The target is the ribonuclease VapC from Alphaproteobacteria, a member of a family of bacterial toxins that cleave RNA.

Target sequence: MFIDASAFCAVLLGEPERDLLLEQMISASHAYTSAIAVWETVRALSREADREIQQASMMVETLVDAIDAELVAIGMAEQRLAVEAFERFGKGRHPAALNMGDCFAYACARRLNVPLLFKGNDFSRTDIGVVG

Its site is largely helical. Leu12, Leu22, Met59 and Leu63 offer nonpolar surface, while Arg18, Arg51 and Asp65 supply charges. The binder is a 70-residue miniprotein, and each step alters the running best, initially the starting design. All structures and binding effects here are computed predictions, not measurements.

Starting design: RREYDRLDARETLALFEEALKEGDRIAAILAMVYYEPGEDPDEEEMSEEERAARERLLELREEYLEERAQ

Computed backbone of the complex, before any changes:
Amino acid sequence: MFIDASAFCAVLLGEPERDLLLEQMISASHAYTSAIAVWETVRALSREADREIQQASMMVETLVDAIDAELVAIGMAEQRLAVEAFERFGKGRHPAALNMGDCFAYACARRLNVPLLFKGNDFSRTDIGVVG
Amino acid sequence: RREYDRLDARETLALFEEALKEGDRIAAILAMVYYEPGEDPDEEEMSEEERAARERLLELREEYLEERAQ
Repeated sequence: MFIDASAFCAVLLGEPERDLLLEQMISASHAYTSAIAVWETVRALSREADREIQQASMMVETLVDAIDAELVAIGMAEQRLAVEAFERFGKGRHPAALNMGDCFAYACARRLNVPLLFKGNDFSRTDIGVVG
Repeated sequence: RREYDRLDARETLALFEEALKEGDRIAAILAMVYYEPGEDPDEEEMSEEERAARERLLELREEYLEERAQ
């Protein structure tokens, strides 16, 4: 599975879906994420939980490492898929209203041919395979 | 449901040890993620058992981070 920042945020902010999402992360045969998803999660923790950036960074990295998630590279192939995702599902263009981070999570999941783990309604309005 | 962001350091270590004993990976991961050494003044008065739990937690957290550093 590819893990979006929204799923990491649900775990680290203690949202109602925390335990379910974390169980799905540790039960995956192959867990993936990206530097963009990690960066988004660090920023969200700092903003939403009033944590220092370095503390938030340590928390996110600890979680990523504890679940044995692989960080996938983002190059031209992922960038092209993210542009296509924005054209098809982007904010202001489609009800899914994907932002930049969403488009890259979509692109990475598509390129790896794996389902996406997320929280919220945005990705459910796309053609991406979902976990669960 | 446990609220890990509201626990002090000693409470977090106790949950981490309990989680390891019970094989509760979710609880162990959450305790490890939320542990903030030096935040609780009682750390200076920790028992030998509590010090051992702290050492195990920090070693696991550090080991994970070192495996990703290149």

## Step 1: V33A

Due to V33A, the predicted interaction is severely undermined. Val33, in the binder's second helix, packs against target Met59, Thr62 and Leu63. With alanine there, no reliable binding pose emerges. A lone methyl group probably cannot fill the space that branched valine occupies.

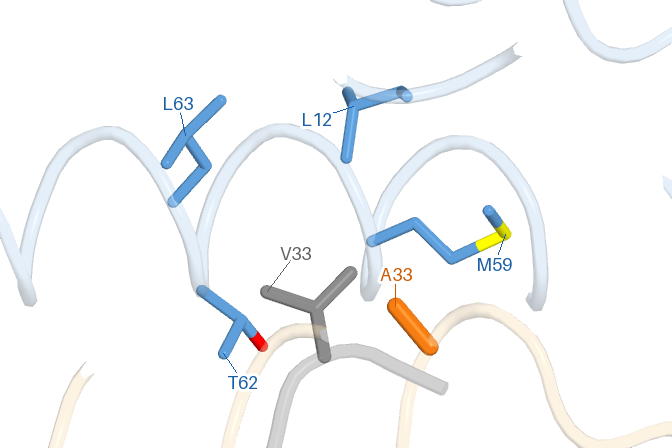
V33A beside target Leu12, Met59, Thr62 and Leu63, with the old side chain gray, the new one orange and target residues blue. The close-ups each come from a single predicted structure, whose polar contacts are dashed; some don't hold up in repeat predictions, and the text doesn't count them.

## Step 2: V33A/E36D

Following V33A/E36D, the binder is expected to bind much less tightly. Its loop residue Glu36 normally forms a salt bridge with target Arg51 and a hydrogen bond with Gln55. The variant's placement is uncertain, but V33A does that alone, so the shorter acid cannot be judged.

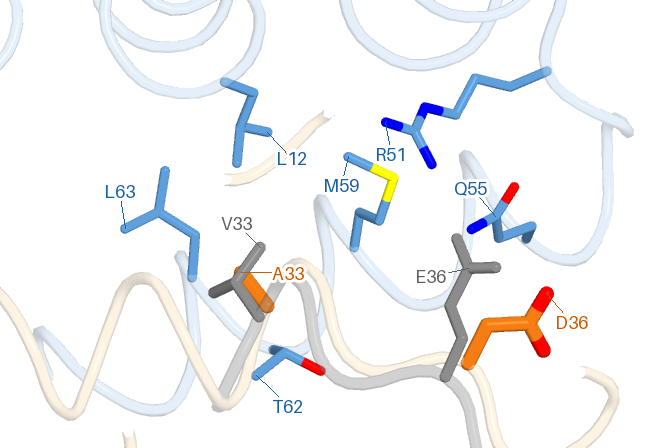
V33A/E36D with target Arg51, Gln55, Met59, Thr62 and Leu63.

## Step 3: R1W

Of the running best and the R1W variant, the better predicted binder is the running best. Binder Arg1 hydrogen-bonds to the backbone of target Gly14 and Glu15, despite the like charge of target Arg18 nearby. Tryptophan leaves the pose unresolved, perhaps because its rigid ring cannot reproduce those bonds.

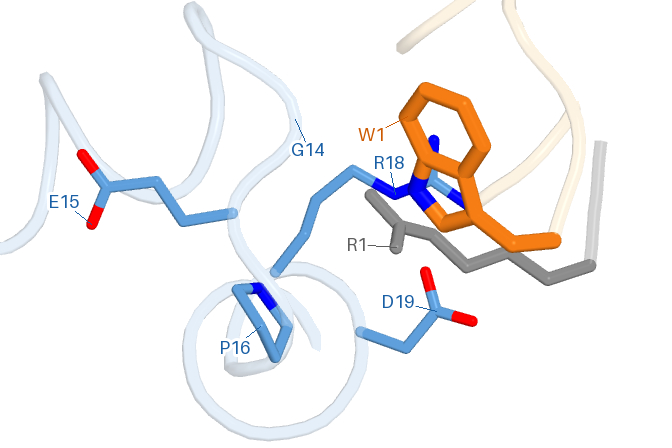
R1W near target Gly14, Glu15 and Arg18.

## Step 4: I26T/V33P/R68K

The binder is altered by I26T/V33P/R68K. Its modelled grip is thereby greatly loosened, with no dependable pose. In the running best, Ile26 lies against target Leu22 and Glu23, Val33 against the Met59 patch, and Arg68 pairs with target Asp65. Threonine offers less nonpolar surface, proline tends to disrupt helices and lysine has fewer hydrogen-bonding options. Any of these could contribute.

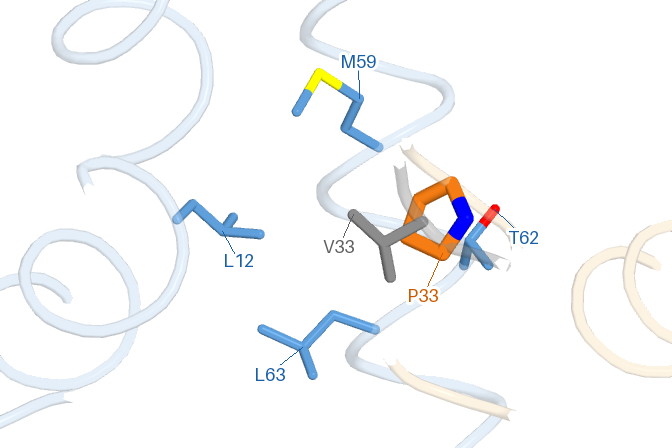
V33P, overlaid on the earlier pose, with target Met59, Thr62 and Leu63.

## Step 5: L30R

Grafting L30R onto the running best sharply loosens its predicted grip. Leu30, in the binder's second helix, rests on target Arg18 and Leu22. The variant cannot be placed with confidence, plausibly because it puts a positive charge against both a leucine and another arginine.

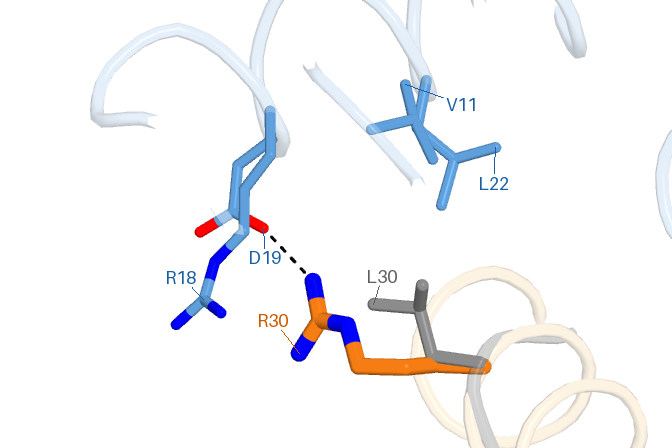
L30R beside target Arg18 and Leu22.

## Step 6: R1E/R61Q

Due to R1E/R61Q, the computed interaction is reinforced, and this variant becomes the running best. Binder Arg1 gives up its backbone bonds, and Arg61, in the third helix, its packing on target Thr62. Neither replacement makes a lasting contact.

Elsewhere, binder Asp5 gains a salt bridge to target Arg51 and binder Ile26 reaches target Asp19, while binder Arg2 and Tyr4 leave target Arg18. This mixed exchange does not show which change helps.

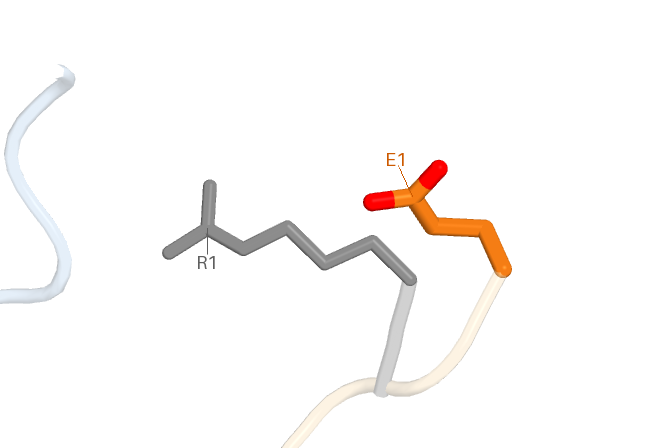
R1E, with the old binder overlaid on the new pose and no target residue near enough to draw.

## Step 7: E1R

Following E1R, the binder is predicted to bind far more tightly, giving a new running best. Where Glu1 held nothing steadily, Arg1 again bonds to the backbone of target Gly14 and Glu15, and also packs on Arg18. Binder Arg2 and Tyr4 return to Arg18, suggesting that Arg1 anchors this whole segment.

Only R61Q now separates the design from the start, so that change is favorable in itself, though the contacts do not clearly say why.

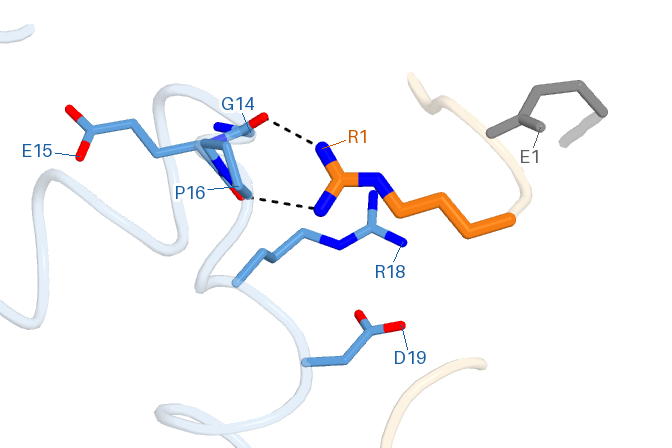
E1R near target Gly14, Glu15 and Arg18, with the old binder overlaid on the new pose.

## Step 8: D5E/P37R

Between the running best and the D5E/P37R variant, predictions strongly favor the running best. Both binder positions lie in loops. Arg37 packs on target Met58, which proline only grazed, but Glu5 forfeits the salt bridge to target Arg51. Binder Arg1 and Arg2 also lose their hydrogen bonds. The longer acid or the loss of proline's rigidity may unsettle the loops.

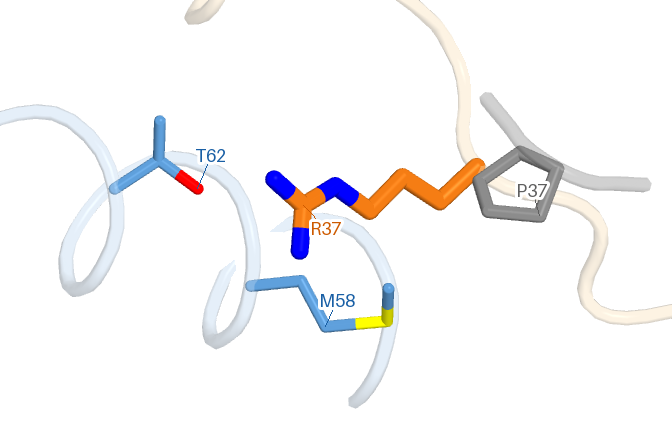
P37R beside target Met58 and Thr62.

## Step 9: V33A/Y34F/E36D

The binder is altered by V33A/Y34F/E36D, and its predicted hold weakens greatly. The changes trim Val33, which meets the target's Met59 patch, Tyr34, which bonds to the target's Leu12 backbone, and Glu36, which pairs with target Arg51. No trustworthy pose remains. V33A could account for this alone, leaving the others' effects hidden.

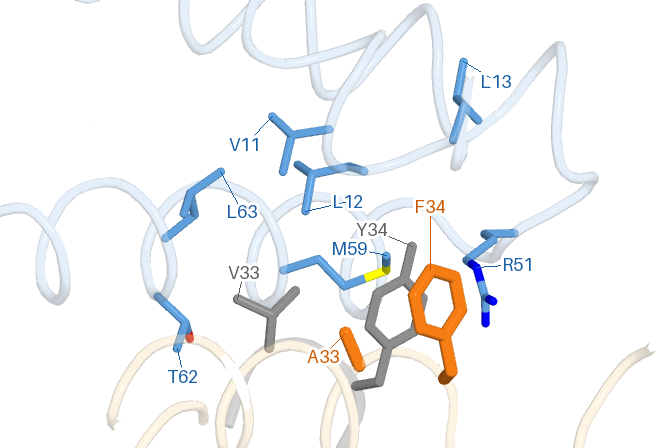
Y34F and V33A with target Leu12, Met59, Thr62 and Leu63.

## Step 10: V33A

Grafting V33A onto the running best greatly loosens its computed grip. As in the starting design, the pose becomes uncertain without valine against target Met59, Thr62 and Leu63. The benefit of R61Q evidently cannot make up for that packing.

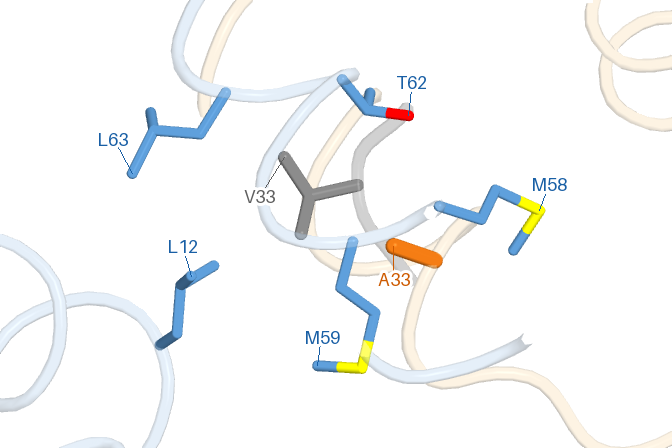
V33A among target Leu12, Met59, Thr62 and Leu63.

## Step 11: Y34F

Due to Y34F, the modelled interaction is heavily undermined. Binder Tyr34, in the second helix, packs on target Met59 and hydrogen-bonds to the Leu12 backbone. Phenylalanine packs on both but lacks the hydroxyl for that bond. Binder Asp5 also loses target Arg51, although Met32 and Glu36 pick up target Thr62 and Gln55. In this setting, the lost polar contacts seem to outweigh the gains.

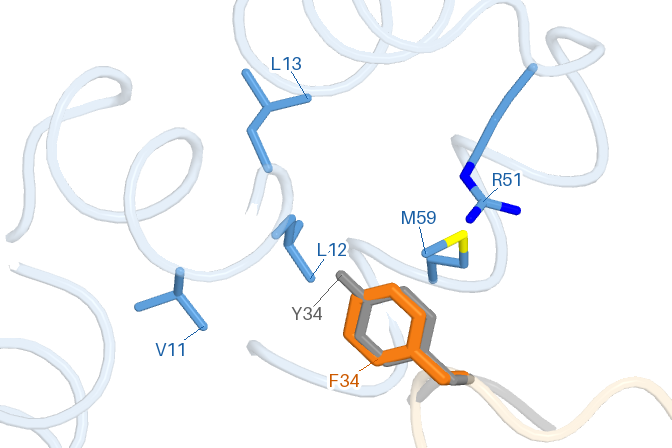
Y34F beside target Leu12, Arg51 and Met59.

## Step 12: R2W

Following R2W, the binder is expected to hold the target much less tightly, and its placement becomes doubtful. Binder Arg2 hydrogen-bonds to target Arg18 through its own backbone, which tryptophan could also do. The contact therefore does not explain the loss, though a bulky ring might distort the loop.

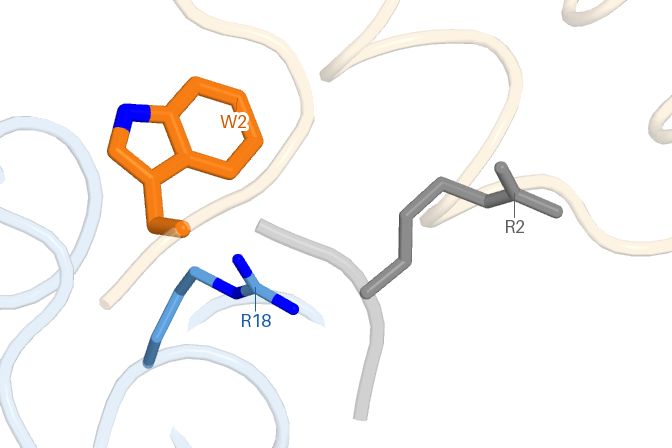
R2W, overlaid on the earlier pose, near target Arg18.

## Step 13: R1M

Of the running best and the R1M variant, the running best is predicted to bind better. Binder Met1 packs on target Arg18 and Asp19, but cannot donate arginine's side-chain hydrogen bonds to the Gly14 and Glu15 backbone. Those bonds appear to be worth more than relief from charge repulsion.

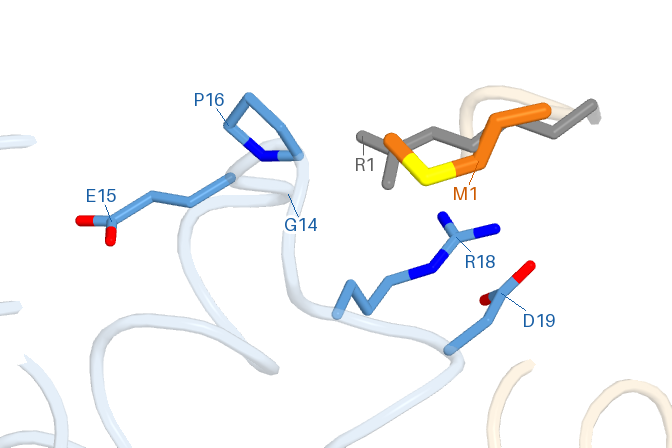
R1M near target Gly14, Glu15, Arg18 and Asp19.

## Step 14: R1M/L65I

The binder is altered by R1M/L65I, which loosens its predicted grip. Met1 makes the same trade as before. In the binder's third helix, Leu65 rests on target Asp65 and Ala66, whereas isoleucine, branching nearer the backbone, keeps no consistent contact. Since R1M alone is also unfavorable, the cost of L65I is unclear.

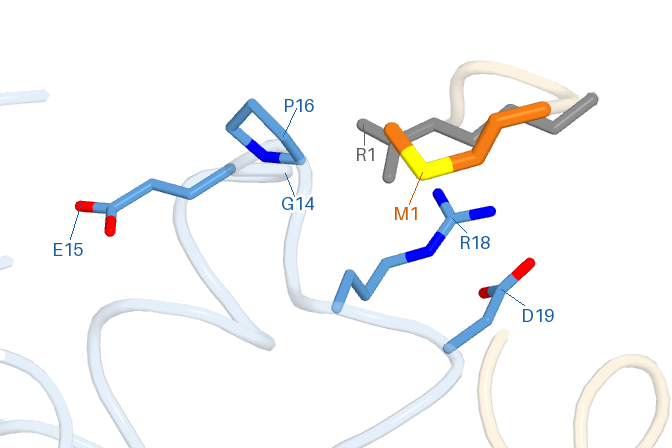
R1M with target Gly14, Glu15, Arg18 and Asp19.

## Step 15: Y64H

Grafting Y64H onto the running best greatly weakens its modelled hold. Tyr64, in the binder's third helix, only brushes target Ala66, while histidine packs on target Asp65. Farther away, binder Asp5 loses its salt bridge to target Arg51, and binder Arg25 its bond to the target's Ile26 backbone. Local contacts do not explain the drop, so tyrosine may help indirectly, by supporting the binder's shape.

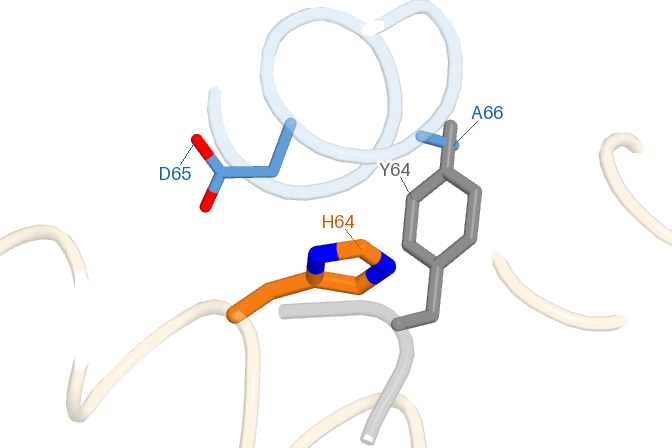
Y64H near target Asp65 and Ala66, with the old binder overlaid on the new pose.

## Step 16: R2D/M32Q

Due to R2D/M32Q, the predicted interaction is badly undermined, leaving no well-defined pose. Binder Arg2 had its backbone bond to target Arg18, and Met32, in the second helix, lightly touched target Thr62 and Ala66. The charge reversal or the more polar glutamine could be responsible, as neither is tested alone.

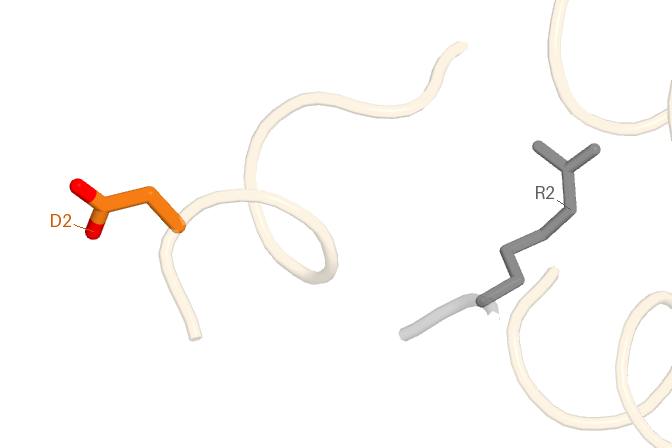
R2D, overlaid on the earlier pose, with no target residue within drawing range.

## Step 17: F16M/Y34F/E36D

Following F16M/Y34F/E36D, the binder is predicted to bind more tightly, and it becomes the running best. Position 16, in the binder's first helix, has no stable target contact before or after. Phe34 again trades a hydrogen bond for packing on target Leu12, and Asp36 exchanges the salt bridge with target Arg51 for packing on Gln55.

This time binder Asp5 keeps its bridge to target Arg51 and adds a backbone hydrogen bond, while binder Arg6 packs on that arginine and Met32 on target Thr62. Y34F alone was strongly unfavorable, so its companions appear to compensate, but neither can be singled out.

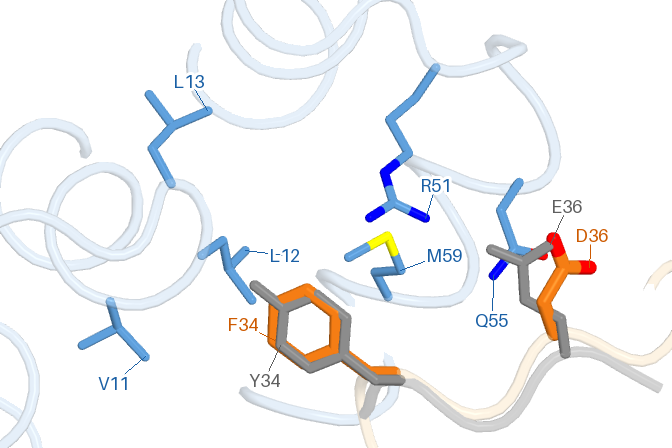
Y34F/E36D with target Leu12, Arg51, Gln55 and Met59.

## The resulting design

The overall best is the step 17 variant, carrying F16M/Y34F/E36D/R61Q. It has a confidently modelled interface and is predicted to bind far better than the starting design.

Final sequence: RREYDRLDARETLALMEEALKEGDRIAAILAMVFYDPGEDPDEEEMSEEERAARERLLELQEEYLEERAQ

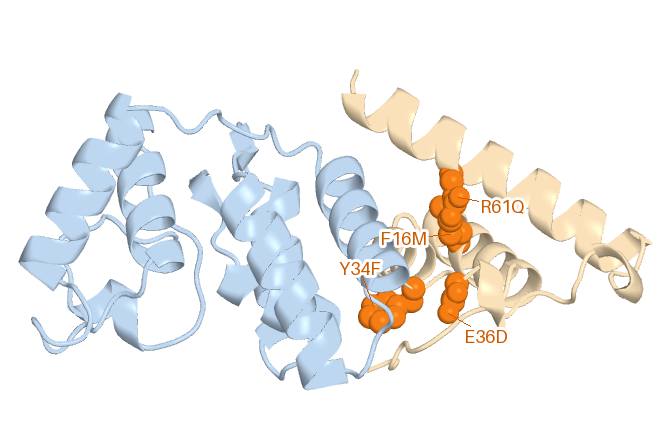
The final complex, with the target pale blue, the binder pale orange and side chains that differ from the start as orange spheres.

## What this target wants

The predictions favor a nonpolar face on the binder's second helix, with Val33 against target Met59, Thr62 and Leu63, and Leu30 against target Arg18 and Leu22. Binder Ile26 and Ile29 extend that face. An aromatic ring at position 34 packs on target Met59, with phenylalanine favored over tyrosine only alongside F16M/E36D.

Around this face, they favor binder Arg1 for bonding to the target's Gly14 and Glu15 backbone, along with Arg2, Gln61 and Tyr64, whose advantages are harder to explain. The best design also pairs binder Asp5 with target Arg51 and binder Arg68 with target Asp65, though neither residue is tested alone.

The changes to avoid, by these predictions, are shrinking Val33, placing arginine at position 30, replacing Arg1 with tryptophan, methionine or glutamate, and introducing Trp2 or His64.